# Reading a nanobody interface, side chain by side chain

The surface our nanobody covers is a patch of beta strands and neighboring loops, rich in aromatic and aliphatic side chains. It belongs to an archaeal protein containing the ligand binding domain of the AsnC/Lrp transcription regulators.

Here is the target: MEISYVLIVSEMGSEQHVIERLQMIDEIKDVNRVWGAYDVVIKVVGPTSDAVRKIIQEKIRTIDGIKTTISLMISR

And here is the starting nanobody, our first running best: ELQLVESGGGLVQAGGSLTVSCAASGDISAIFLSGWSRQAPGKERELVAEITWLGITNYADTVKGRFTISRDNAKNTLYLQMNSLKPEDTAMYYCAALIVNSGVWVEPHWGQGTQVTVSG

In silico complex, binder last:
């Protein structure tokens, strides 16, 4: 299993909507608020690095109200 | 146990410079996001600067051009270089980090703070 952590910046006023949409995605195992310029950090899990990258691109980055995402891939 | 320890605070005259540091210790595989916030007496804690593991920085408008955040990944140490200090910069400065450990855990950690006092 491969894991990525993603920092997310939401458009102003979209923070709750983004969190609700993230919580509907099965591959996302944690959704936590953070501080500073970033709003949320999430844990994304998949069978391969390519699967995790595809989830981020196709399911996360397509959520209305997301302004910016930054990913850290963890390999074991 | 994961710990963040700030140091380098002190008294400095307006227009002067000071560097504060934050050392992280414990079970650390990576520091994902780290930064500095400050709190002056009677005010809310506010972001000063932050840096991601990719080196992407963000600064509060009030410190842009005067403060520089940096890190030493080998020492798990975060720095804030503060130049052209103003009395308004007087505050307790807190280090914060999102840390990934051997259990692939991300958890926010905060230090106890270091006081910066700017006189003049």
């Amino acid at each position: 299993m491969e894991i990525s952590y993603v920092l997310i910046v939401s458009e102003m006023g979209s923070e709750q909507h983004v969190i609700e949409r993230l919580q509907m995605i099965d591959e996302i195992k944690d959704v936590n608020r953070v501080w500073g310029a970033y709003d949320v950090v999430i844990k994304v899990v998949g069978p391969t690095s390519d699967a995790v990258r595809k989830i981020i691109q196709e399911k996360i980055r397509t959520i209305d109200g997301i302004k910016t995402t930054i990913s850290l891939m963890i390999s074991r | 146990e994961l710990q963040l320890v700030e140091s380098g605070g002190g008294l400095v005259q307006a227009g002067g410079s000071l560097t504060v540091s934050c050392a992280a210790s414990g079970d650390i595989s990576a520091i994902f996001l780290s930064g500095w916030s400050r709190q002056a007496p009677g005010k809310e804690r506010e972001l000063v600067a932050e840096i991601t593991w990719l080196g992407i920085t963000n600064y509060a408008d009030t410190v842009k051009g005067r403060f520089t955040i940096s890190r030493d990944n080998a020492k798990n140490t975060l720095y804030l270089q503060m130049n052209s200090l103003k009395p308004e910069d007087t505050a307790m400065y807190y280090c914060a980090a999102l840390i990934v450990n051997s259990g692939v855990w991300v958890e926010p950690h905060w230090g106890q703070g270091t006081q910066v006092t700017v006189s003049g």

Every effect on binding I describe, like every structure, comes from computation rather than experiment. Numbering is sequential along each chain, and substitutions are always in the binder.

## S to V at position 102, V to L at position 104

We begin in CDR3, where S102 grazes target R76, and V104 grazes target Y5 and K43. All told, this variant is predicted to bind more weakly. It has no reliable pose, so we cannot say why, or which substitution matters.

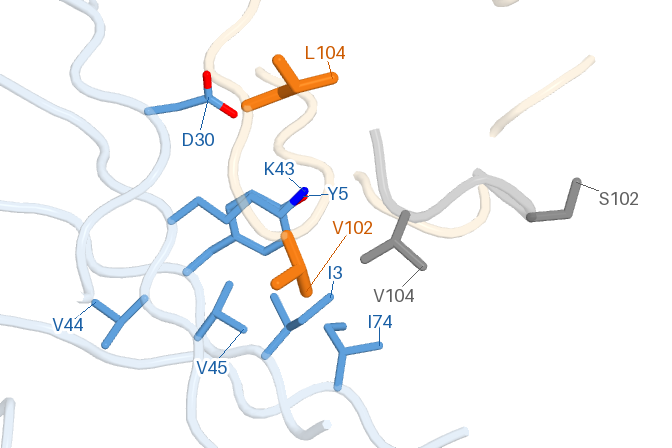
Positions 102 and 104 on the earlier pose, with old side chains gray, new ones orange, and target residues, including Y5 and K43, blue. Here and below, any dashes link polar atoms that lie close in one sampled model; the text counts only contacts that most of the models share.

## V to P at position 106

V106, also in CDR3, rests against target Y5. Modeling suggests that with proline the binder retains about the same affinity, and we keep valine. Proline still meets Y5. Elsewhere, binder F32 and W105 gain contacts while W53 loses some, so the changes may cancel.

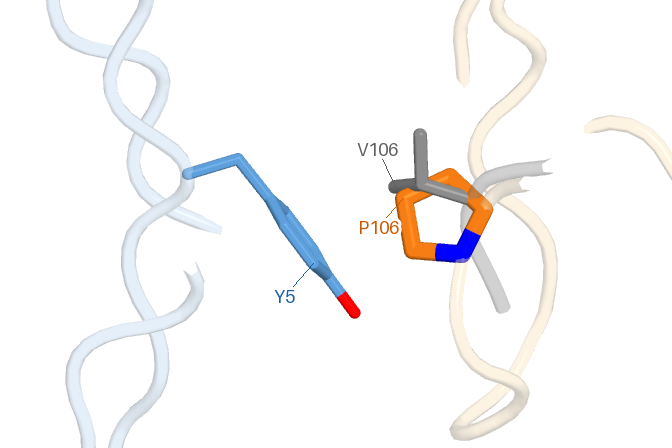
V to P at position 106, beside target Y5.

## L to I at position 54

In CDR2, L54 just brushes target I70. The isoleucine variant seems, by prediction, to bind less strongly than the running best. Branching nearer the backbone may suit this loop poorly, but the model offers no dependable contacts to check.

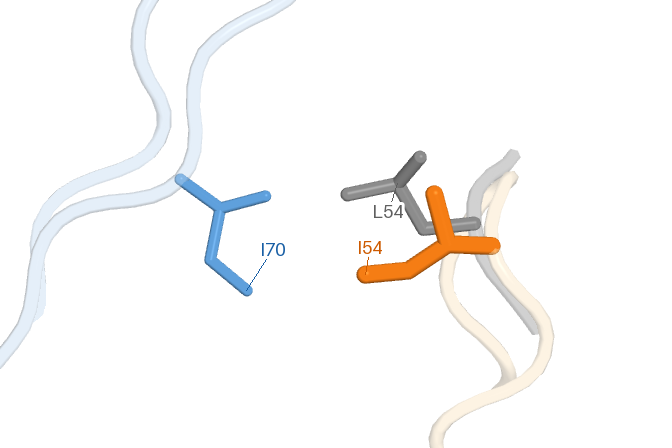
L to I at position 54, on the earlier pose near target I70.

## L to V at position 33, S to R at position 102

L33 in CDR1 lies against target W35 and Y38, while S102 skims target R76. As long as this pair is included, we expect the binder to underperform the running best. Its placement is uncertain. Valine may be too short to span both rings, though arginine could also contribute.

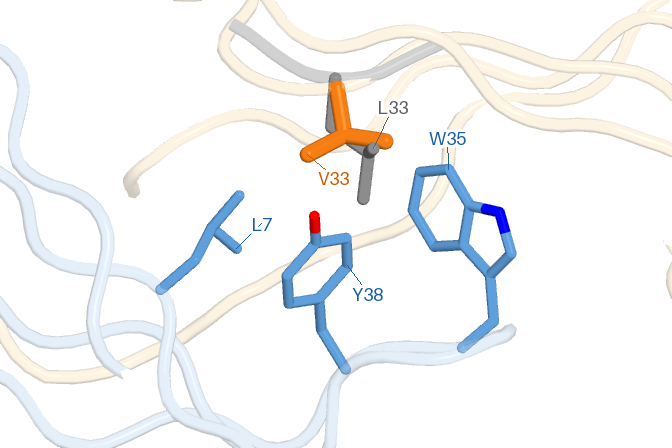
L to V at position 33, on the earlier pose near target L7, W35 and Y38.

## E to I at position 50, S to I at position 102

E50 in CDR2 touches target G36, A37 and Y38, and hydrogen bonds to the A37 backbone; binder S102 is peripheral. Next to the running best, this variant is predicted to bind worse. No clear pose emerges, but an isoleucine side chain cannot make that hydrogen bond, which is one plausible cost.

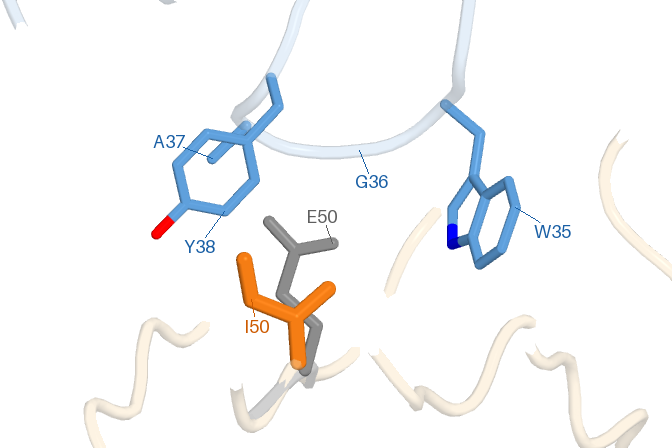
E to I at position 50, on the earlier pose near target G36, A37 and Y38.

## F to L at position 32

F32 in CDR1 sits on target Y5, L7, V41 and L72. All told, the leucine variant is predicted to bind far more strongly, and it becomes the running best. Leucine keeps Y5 and L72, and binder W105 now reaches target D30. Notice that position 32 touches less than before: perhaps a smaller hydrophobic group lets the nanobody settle more comfortably onto the strands.

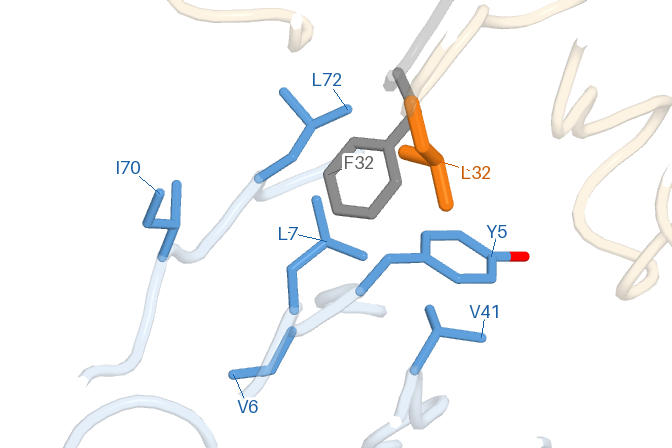
F to L at position 32, among target Y5, L7, V41 and L72.

## E to R at position 50

E50 now contacts target G36 and still hydrogen bonds to the A37 backbone. Modeling suggests that with arginine the binder loses a great deal of affinity. The pose is unresolved; a longer, positive side chain probably cannot replace glutamate against this loop.

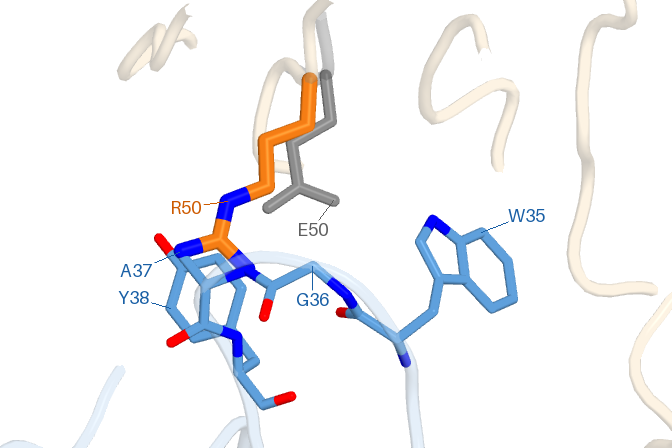
E to R at position 50, on the earlier pose near target G36 and A37.

## E to N at position 50, A to F at position 96

This step changes both E50, the partner of target A37, and A96 in CDR3, which touches target W35. The variant seems, in the model, to bind far less strongly than the running best, and finds no convincing pose. Asparagine may fall short of the backbone, phenylalanine may crowd W35, or both.

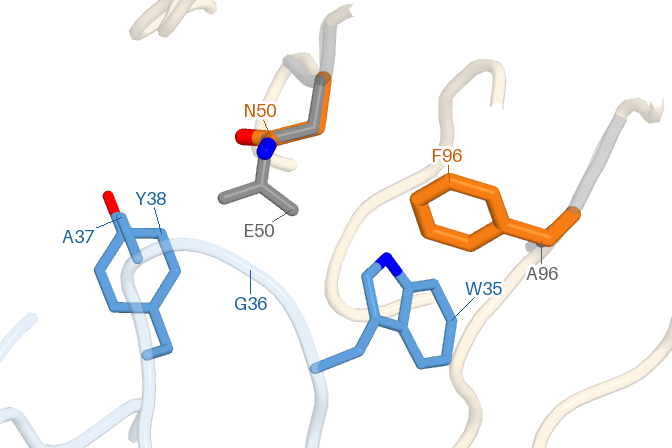
E to N at position 50 and A to F at position 96, on the earlier pose near target W35 and A37.

## V to A at position 100, S to Q at position 102

In CDR3, V100 leans on target Y5, while S102 has no lasting partner. With this pair included, we expect the binder to underperform the running best. Alanine still touches Y5, and glutamine finds nothing steady. The smaller alanine may cover less of the ring, although the substitutions are not separated.

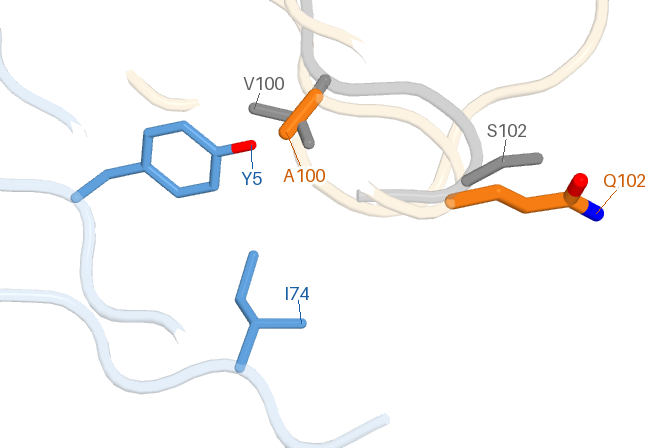
V to A at position 100 and S to Q at position 102, with target Y5 and I74.

## L to I at position 33

Recall that L33 bridges target W35 and Y38. Next to the running best, the isoleucine variant is predicted to bind worse. It keeps Y38 but loses W35. These side chains are isomers, so shape seems to matter beyond hydrophobicity.

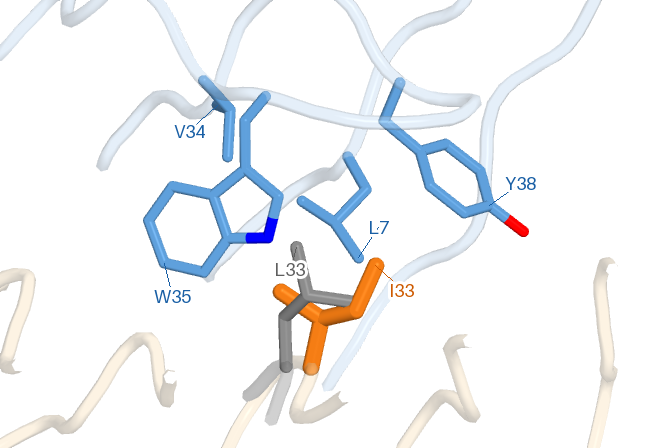
L to I at position 33, with target W35 and Y38.

## L to N at position 32

L32 nestles against target Y5 and L72. All told, the asparagine variant is predicted to bind far more weakly, with no trustworthy pose. Asparagine is near leucine in size, so the likely problem is a polar amide on a greasy surface.

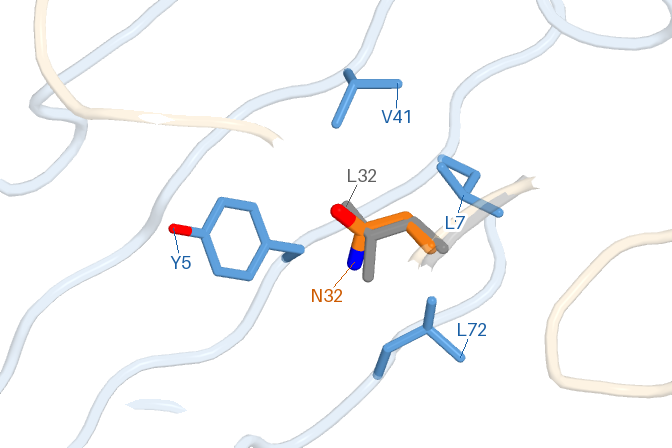
L to N at position 32, with target Y5, L7, V41 and L72.

## T to L at position 52, L to N at position 54

In CDR2, T52 contacts target Y38, and L54 contacts target I70. Modeling suggests that with both substitutions the binder loses affinity. The new leucine adds target L7 and I70, asparagine shifts to target L72, and binder L33 loses Y38. That loss, or the polarity at 54, may outweigh the added packing.

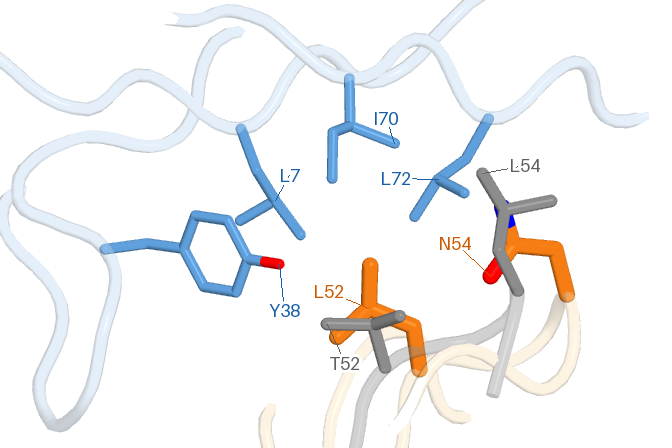
T to L at position 52 and L to N at position 54, with target L7, Y38, I70 and L72.

## L to F at position 54, V to L at position 100

L54 lies on target I70, and V100 on target Y5. This variant seems, by prediction, to bind far less strongly than the running best. Phenylalanine trades I70 for target L72, while leucine keeps Y5 and adds target I74. These contacts do not explain so large a drop.

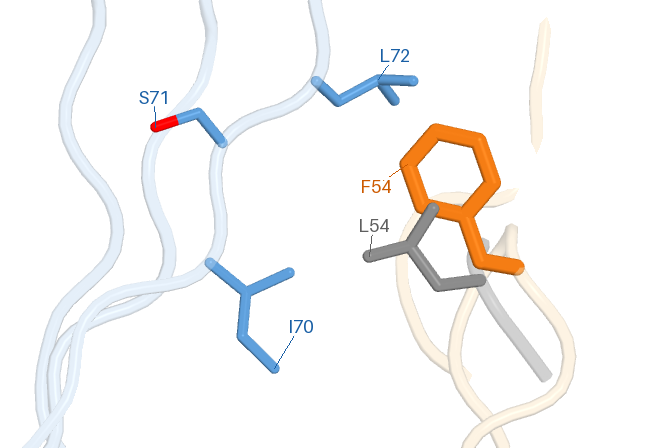
L to F at position 54, with target I70, S71 and L72.

## A to V at position 30

A30 in CDR1 only skims target L72 and I74. As long as valine is there, we expect the binder to track the running best closely, so alanine stays. Valine merely brushes I74, which suggests this position contributes little.

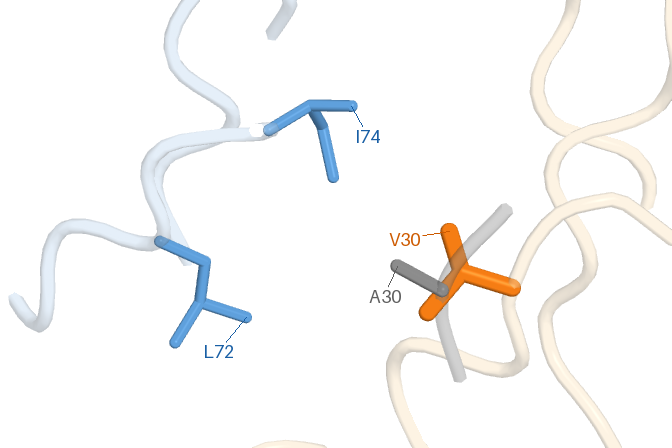
A to V at position 30, near target L72 and I74.

## W to Q at position 53

W53 in CDR2 rests on target L72. Next to the running best, the glutamine variant is predicted to bind better, and we carry it forward. Glutamine keeps L72 and adds a hydrogen bond to the backbone of target M73. That polar partnership may be worth more here than a large ring.

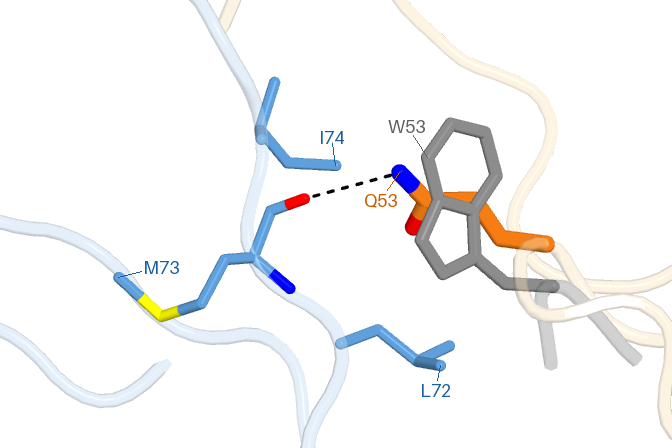
W to Q at position 53, with target L72, M73 and I74.

## S to L at position 29, P to T at position 108

S29 in CDR1 has no consistent contact, and P108 in CDR3 touches target W35. All told, this variant is predicted to bind more strongly, and we keep both substitutions. Leucine reaches target I74, while threonine preserves the W35 contact. The new hydrophobic contact could help, as could freeing the backbone from proline; this step cannot separate them.

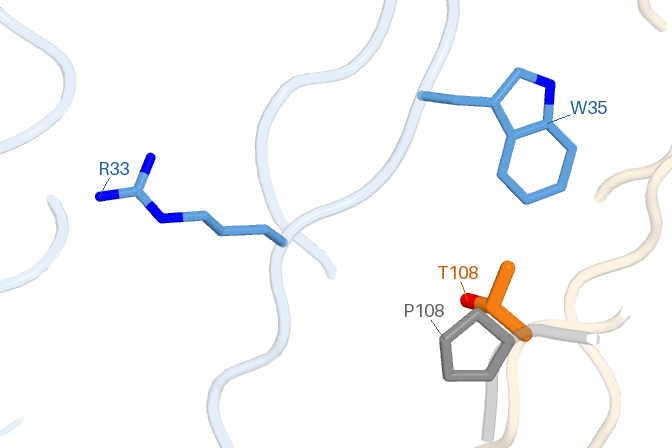
P to T at position 108, with target R33 and W35.

## What this target wants

The overall best carries L29, L32, Q53 and T108, and is predicted to bind far better than the start, with a confidently modeled interface.

Here is its sequence: ELQLVESGGGLVQAGGSLTVSCAASGDILAILLSGWSRQAPGKERELVAEITQLGITNYADTVKGRFTISRDNAKNTLYLQMNSLKPEDTAMYYCAALIVNSGVWVETHWGQGTQVTVSG

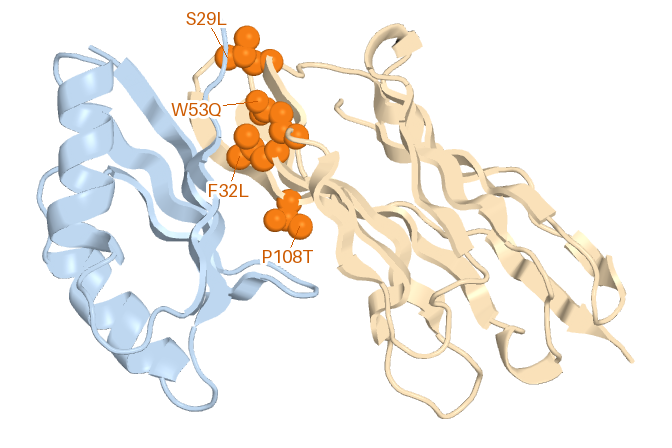
The final complex, with the target pale blue, the binder pale orange, and side chains that differ from the start as orange spheres.

The predictions favor a medium-sized hydrophobic side chain at binder position 32, against target Y5 and L72, where leucine does far better than phenylalanine or asparagine. They also favor leucine at 33, spanning target W35 and Y38. Around this core, they favor polar side chains that reach the target's backbone: glutamate at 50 for A37, and glutamine at 53 for M73.

Binder L54 is preferred to isoleucine, and L29 and T108 are supported as a pair. Binder A96 on target W35, and V100 on target Y5, look worth keeping, though that evidence comes only from paired substitutions. The predictions discourage giving up glutamate at 50, branching near the backbone at 33 or 54, and adding bulk simply to touch more of the target.